# A minibinder interface on the toxin CcdB

The target was the bacterial toxin CcdB: MARYDVFRNAAPRGGRDTPFLLDVQADLLSSLCTRVVVPLRLASGIPRPARTLQPCFTVGGVDVVMDTPAIVGAPVGALGERVGSLAPDGAVILAAIDLLLTGA

The starting design was a minibinder of 63 residues: QKISEARYKELNGFLIFEYNFYLRIYEAVENSDSPKDKAIRAYAAGEVALAAFLLDRLEKLRQ

Backbone model:
């Protein structure tokens, strides 16, 4: 399991609106069996994504928006099948998280 | 990538509070086998992990 891996959303209320979860955790030292993830929502569910804060990607042919304000610590059981990686987009992903913190 | 000192102090205080608040909840139900307490433990663990992650990012933005 590596940073920027993308998983299917296996949470019990995992919705049609949030098909994937993006793993943003840098290390494996969570002794609490959790991962920090950001929901990847269907682009149709966020028609006007905030620039920089909510970047857009295509995962497995599905257009999604990284819903950075919904960042969450999820139990590993909520992470389904690994469907790919957004590691090439790591700088864009970190910029979104950093903007959440700076508020700029 | 800079964060203002005022924003840093606000977030740092909030995140330390969140971390400790949910860590106490996690510890209170850590050894319970009840399904309700297992759900509470998982939720608290998530909040602790998120707070720790954001505190680490926040320190990197300070530099």
């Amino acid at each position: 399991m590596a940073r920027y891996d993308v998983f299917r959303n296996a949470a019990p209320r995992g919705g049609r609106d949030t098909p994937f979860l993006l793993d943003v955790q840098a290390d494996l030292l969570s002794s609490l069996c959790t991962r920090v993830v950001v929901p990847l929502r269907l682009a149709s569910g966020i028609p006007r994504p905030a620039r920089t804060l909510q970047p857009c990607f295509t995962v497995g042919g599905v257009d999604v928006v990284m819903d950075t304000p919904a960042i969450v610590g999820a139990p590993v059981g909520a992470l389904g099948e690994r469907v790919g990686s957004l590691a090439p987009d790591g700088a864009v992903i970190l910029a979104a998280i950093d903007l959440l913190l700076t508020g700029a | 990538q800079k964060i203002s000192e005022a924003r840093y102090k606000e977030l740092n205080g909030f995140l330390i509070f969140e971390y400790n608040f949910y860590l106490r909840i996690y510890e209170a139900v850590e050894n319970s086998d009840s399904p309700k307490d297992k759900a509470i433990r998982a939720y608290a663990a998530g909040e602790v992990a998120l707070a720790a992650f954001l505190l680490d990012r926040l320190e990197k933005l300070r530099q």

The site had two adjoining parts. A target helix presented the hydrophobic L94, I97 and L101 alongside D98 and T102. Next to it, target strands and loops offered the nonpolar V24, L32, V36 and I71, mixed with the polar Q25 and T34. The binder's second helix lay across both parts, using L50, F53, L54, R57 and L61, while its first helix added R7 and L11.

All structures and outcomes were computed rather than measured, each effect coming from a comparison of predicted interfaces. Every round mutated the best binder so far, called the baseline, and was judged against it.

## The central pocket and its borders

In round 1, the K2S and L50N mutations compromised predicted affinity for the target. Binder L50 had rested against target I71. Asparagine instead hydrogen-bonded to that residue's backbone and touched target V72, while binder L54 lost its packing against target L101. Position 2 only grazed target T102 in either form, so the likelier cost was trading hydrophobic packing for a polar contact. The starting design remained the baseline.

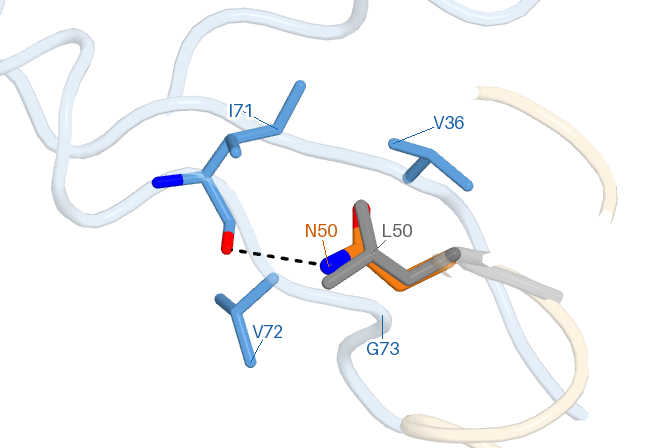
L50N is shown near target V36, I71, V72 and G73, with the old side chain gray, the new one orange and target residues blue. The close-ups each come from a single predicted structure, whose polar contacts are dashed; the description keeps to bonds found in a majority of the models.

With A45N and F53D applied in round 2, predicted binding was greatly reduced. Binder F53 had filled a pocket formed by target V24, Q25, V36, I71 and I97, whereas A45 had only brushed target T34. The variant could not be placed reliably. A small charged group in that largely nonpolar pocket was the probable cause, though neither mutation was tested alone.

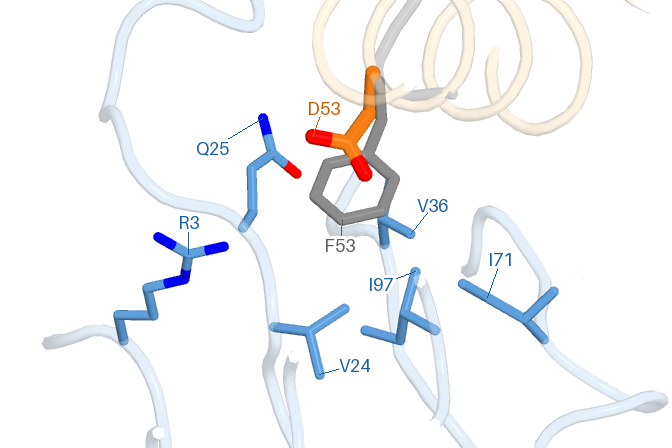
F53D is laid onto the earlier design's pose, among target V24, Q25, V36, I71 and I97.

When P35A and A49D went into the binder in round 3, computed affinity held about level. Binder position 35 made no lasting contact either way. A49 had lightly touched target T34 and V36, and aspartate now hydrogen-bonded to target T34 and leaned on target L32. The cost of partly burying a charge may have offset the new bond. Neither mutation was kept.

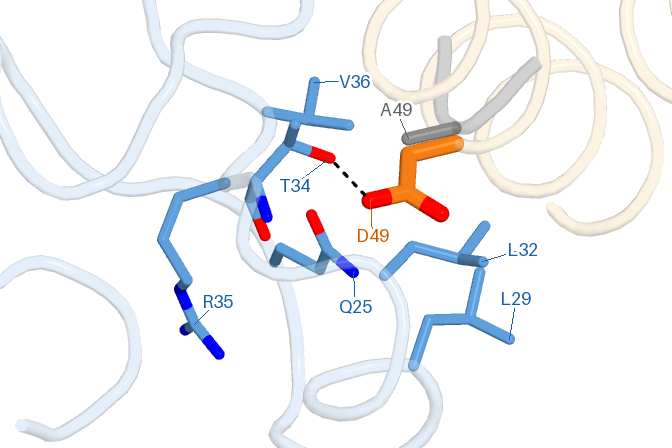
A49D is shown with target Q25, L32, T34 and V36.

Round 4 modeled L11P with A49R, and the pair appeared to impair binding severely, leaving no dependable bound arrangement. Binder L11 had packed against target L101, and proline could both remove that contact and distort the first helix. Arginine may also have been too large for the space at binder position 49.

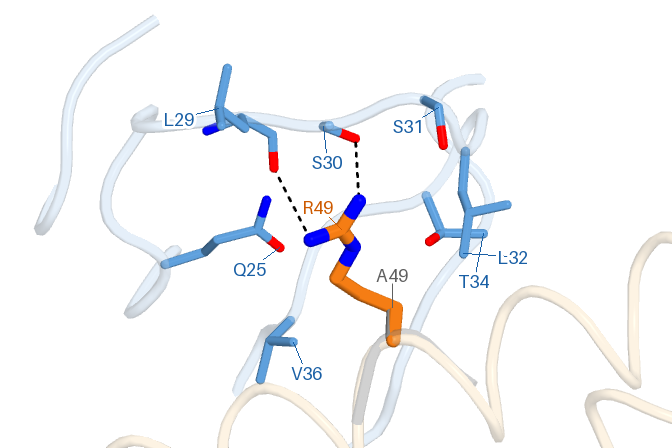
A49R is shown with target Q25, L29, L32, T34 and V36.

Following Y26F and A49L in round 5, the target was predicted to be bound less well than by the baseline. Neither residue at binder position 26 engaged the target steadily. Leucine at 49 turned alanine's faint contacts into packing against target Q25, T34, R35 and V36. The added contact did not translate into a gain, perhaps because leucine covered polar groups without offering them hydrogen bonds.

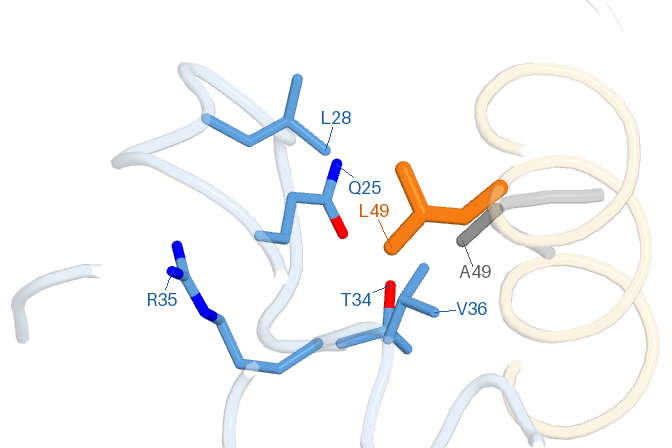
A49L is shown with target Q25, T34, R35 and V36.

## The target helix and the outer rim

With K2E and R57N in round 6, the modeled association seemed to deteriorate sharply, and the binder's placement became uncertain. Binder K2 had been marginal, but R57 had formed a salt bridge with target D98 and lain against target L94, despite the nearby positive charge of target R3. Short, neutral asparagine probably could replace neither interaction.

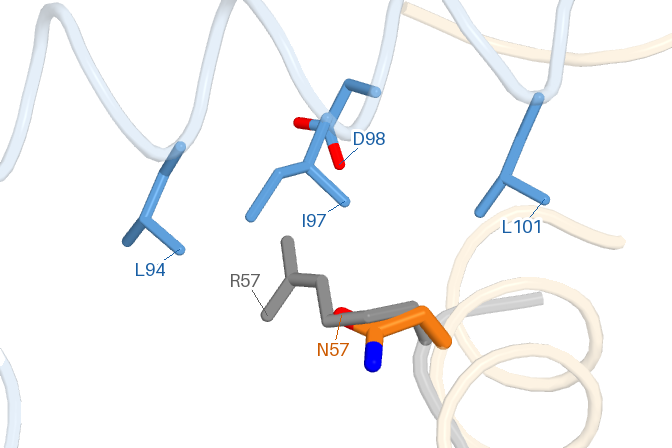
R57N is shown with target L94, I97, D98 and L101.

In round 7, the Q1S and A42E mutations boosted predicted affinity. Binder position 1 had no stable contact before or after. A42 had none either, but the longer glutamate reached target P75 and packed against it. This plausibly extended the rim of the interface, where a carboxylate can stay in water, although the two effects were not separated. Both mutations entered the baseline.

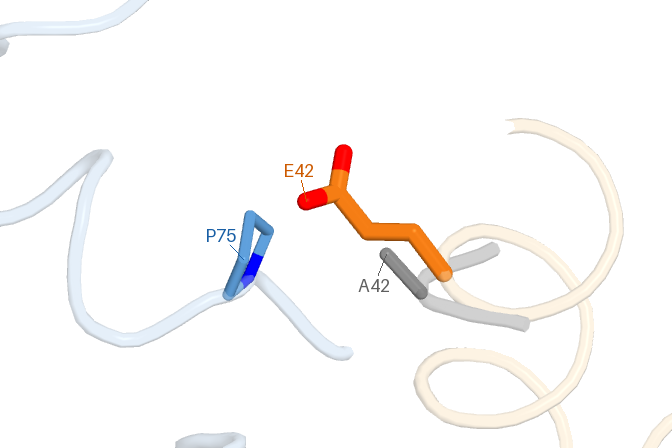
A42E is shown beside target P75.

With L11M, E42Q, R57F and L58E applied in round 8, expected binding was much reduced. Glutamine at 42 kept the contact with target P75. Phenylalanine at 57 spread over target L94, I97, D98 and L101 but gave up the salt bridge. Meanwhile, binder M11 only skimmed target L101, binder L61 stopped packing on it, and E58 put a charge beside it. The new aromatic contacts apparently could not make up for these changes.

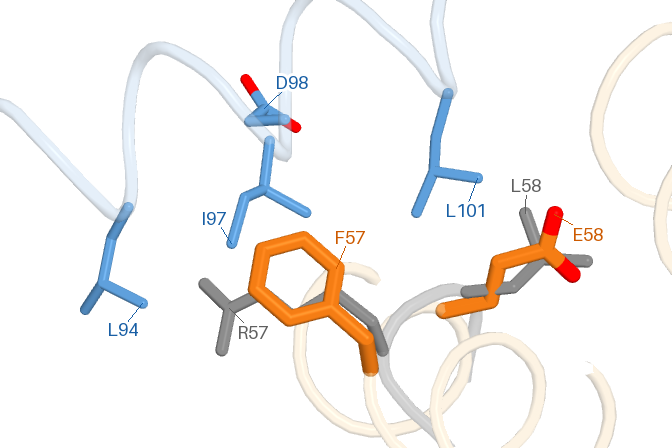
R57F and L58E are shown with target L94, I97, D98 and L101.

When round 9 put R7Y, A45R, R57K and L61R into the binder, predicted affinity fell steeply, and no trustworthy complex emerged. Binder R7 had hydrogen-bonded to the backbone of target L101, R57 had paired with target D98, and L61 had covered target D98, L101 and T102. Although lysine preserved the charge at 57, altering all of these together likely loosened the hold on the target helix.

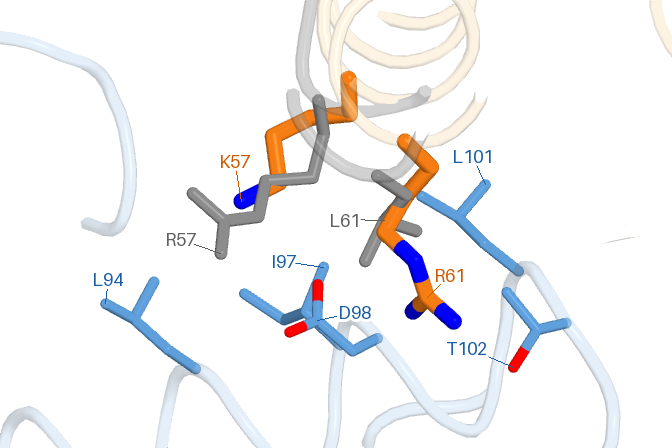
R57K and L61R are shown with target L94, D98, L101 and T102.

Round 10 modeled Y26F, L54P, L58V and L61N, which appeared to impair binding greatly. In the baseline, binder Y26 now rested on target L32, while L54 and L58 lightly flanked target L101 and L61 packed against it. The variant found no convincing position. Proline probably disrupted the main binding helix, and asparagine removed hydrophobic surface near its end.

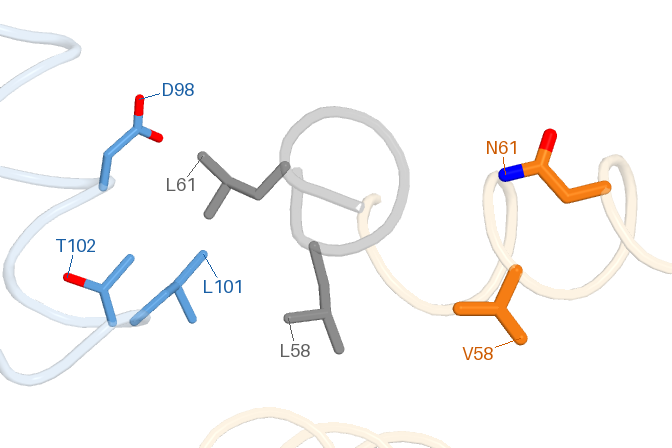
L61N and L58V are overlaid on the earlier design's pose, beside target D98, L101 and T102.

## The face of the binder's second helix

Following I3Q, E42A, A45K and L50H in round 11, the target was predicted to be bound far more weakly than by the baseline. The new contacts could not be established. The mutations removed the glutamate that had reached target P75 and put a more polar ring in place of the leucine on target I71. Either could have contributed, in keeping with rounds 7 and 1.

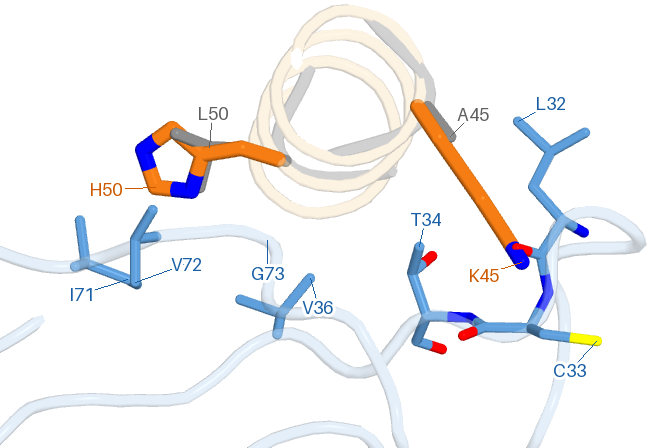
L50H and A45K are laid onto the earlier design's pose, near target L32, T34, V36 and I71.

With R7K, Y26F, L50Y and F53I in round 12, the computed association seemed to deteriorate badly, with no well-defined docking. Although fairly conservative, these substitutions changed shape at close contacts. Branched isoleucine may have underfilled the pocket occupied by binder F53, while tyrosine at 50 may have crowded target I71.

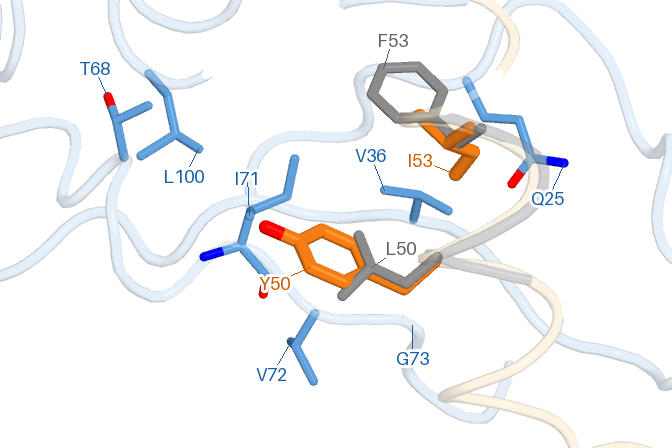
F53I and L50Y are overlaid on the earlier design's pose, near target Q25, V36, I71 and L100.

In round 13, the I3L, G46P, F53L and L58D mutations severely compromised predicted affinity and left the bound geometry unresolved. Binder G46 had sat close to target T34 and G73, and proline there could have kinked the helix. Losing the ring at 53 and placing an acid near target L101 were also plausible causes.

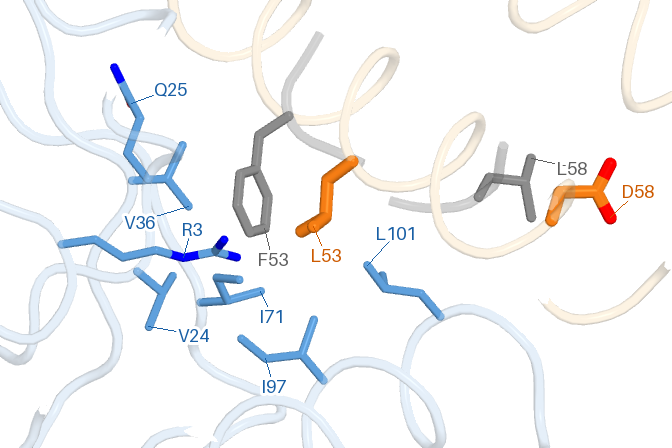
F53L and L58D are shown with target V24, V36, I71, I97 and L101.

With L11K, G46S, R57L and L61R applied in round 14, modeled binding was greatly reduced. Binder S46 gained a hydrogen bond to the backbone of target G73, L57 packed against target I97 and L101, and R61 took over the salt bridge to target D98. However, binder positions 11 and 61 no longer packed against target L101, and R7 moved its hydrogen bond from that residue's backbone to that of target T102. As in round 8, uncovering target L101 may have outweighed the gains.

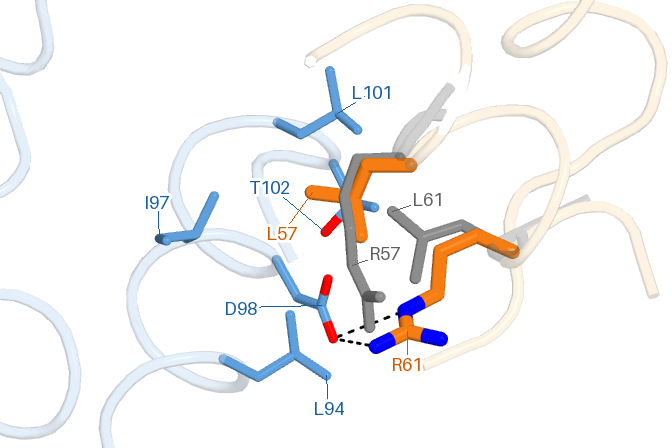
R57L and L61R are shown with target I97, D98, L101 and T102.

## Around target T34 and L101

When P35A, V48I, A49N and L58I went into the binder in round 15, predicted affinity rose. Where alanine had made only faint contact, binder N49 hydrogen-bonded to target Q25 and T34, including the latter's backbone. I48 kept the packing on target L32, I58 settled against target L101, and binder I3 came to rest on target T102. Position 35 still had no steady contact. A neutral amide, able to donate and accept hydrogen bonds, may have suited position 49 better than aspartate, leucine or arginine, but its effect was not isolated. All four mutations joined the baseline.

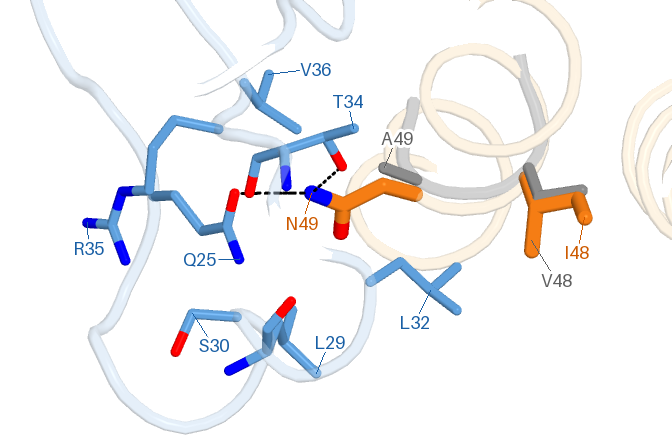
A49N and V48I are shown with target Q25, L32, T34 and V36.

Round 16 modeled K2L, L50R, L54Y and I58F, and the set appeared to impair binding heavily. No reliable complex was obtained. Arginine brought a charge to the position facing target I71, while large rings replaced binder L54 and I58, both of which had fitted against target L101. Charge burial and crowding were reasonable suspects.

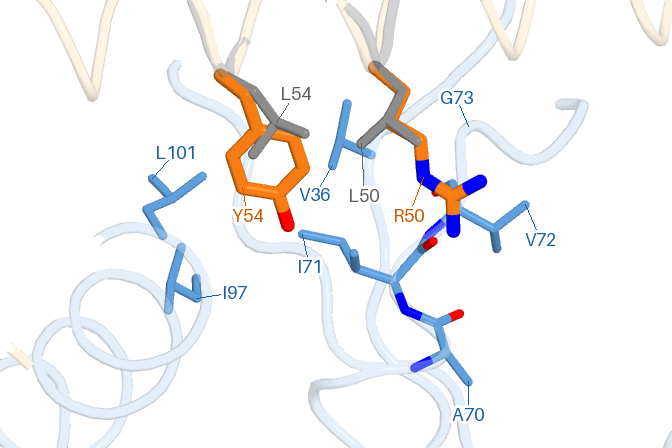
L50R and L54Y are laid onto the earlier design's pose, near target V36, I71, I97 and L101.

Following N49R and L61E in round 17, the target was expected to be bound far less well than by the baseline, and the binder had no settled orientation. Arginine replaced the amide that had bonded to target Q25 and T34. Glutamate replaced a leucine lying on target D98 and L101, where it would probably repel the aspartate.

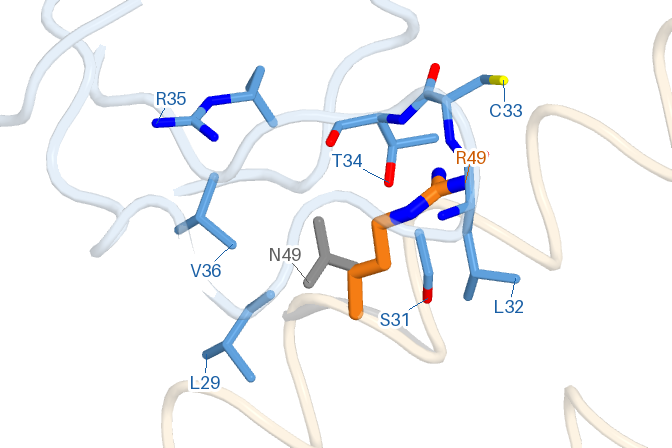
N49R is overlaid on the earlier design's pose, beside target L32, T34, R35 and V36.

With I16R, K36D, G46A and I48V in round 18, the predicted association seemed to deteriorate. Binder positions 16 and 36 stayed out of steady contact. A46 packed against target T34 and G73, which glycine had only approached, and binder L50 gained contact with target V36 and V72. The shorter V48, however, lost target L32. Since valine had reached that residue in an earlier baseline, the contacts did not fully explain the decline.

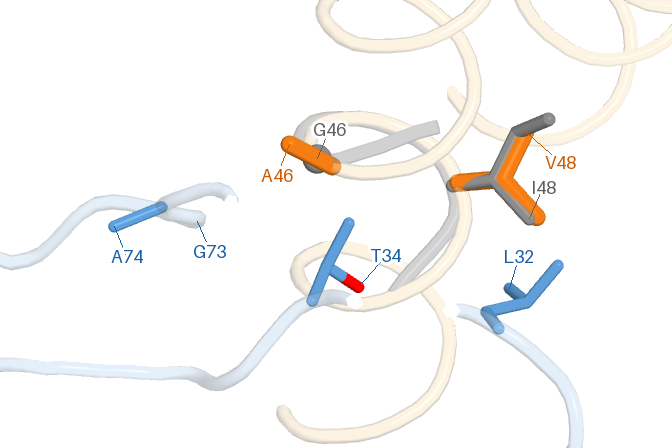
G46A and I48V are shown with target L32, T34, G73 and A74.

In round 19, the L54M and L61Y mutations strongly compromised computed affinity. Binder M54 kept its contact with target L101 and added target I71, while Y61 hydrogen-bonded to target D98 but no longer covered target L101. Binder L11 also lost its packing there, and R57 came away from target L94. The bulkier tyrosine may have shifted this end of the binder, though methionine could have shared the blame.

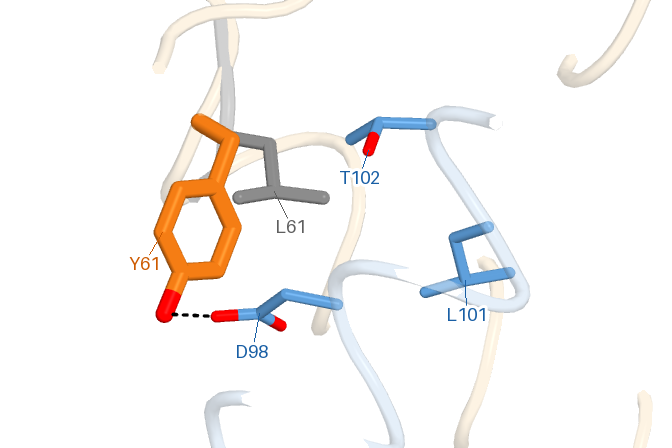
L61Y is shown with target D98, L101 and T102.

## The whole interface

The best design came from round 15 and was predicted to bind better than the start. It carried Q1S, P35A, A42E, V48I, A49N and L58I.

Its sequence was: SKISEARYKELNGFLIFEYNFYLRIYEAVENSDSAKDKAIREYAAGEINLAAFLLDRIEKLRQ

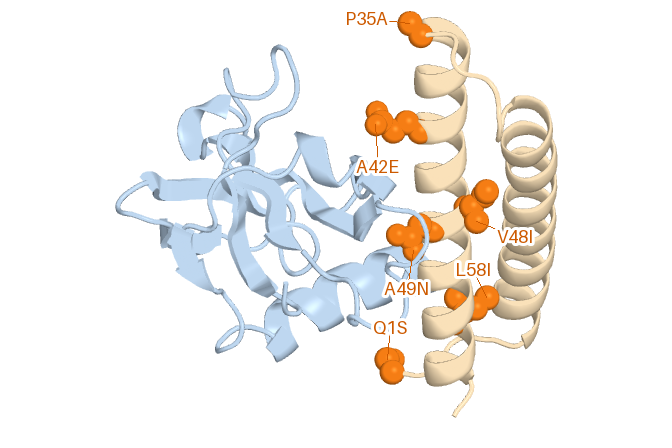
The final complex is shown with the target pale blue, the binder pale orange and the side chains that differ from the start as orange spheres.

The predictions favored keeping the hydrophobic center and adding contacts at its margins, although mutations always came in groups, so each residue's role remained an inference. At the center, they favored phenylalanine at binder position 53 for the pocket between target V24, V36, I71 and I97, and leucine at 50 against target I71. Target L101 was best served by aliphatic side chains at binder positions 11, 54, 58 and 61, with binder R7 bonding to its backbone and R57 pairing with target D98. At the margins, the favored binder had a small neutral amide at 49 for target Q25 and T34, isoleucine at 48 for target L32, and glutamate at 42 reaching target P75.

The predictions disfavored designs with prolines in the contacting stretches of the helices, polar or charged replacements at binder positions 50, 53 and 61, leucine or arginine at 49, or charges and large rings around target L101. Extra contacts did not rescue any design that loosened the packing on that leucine.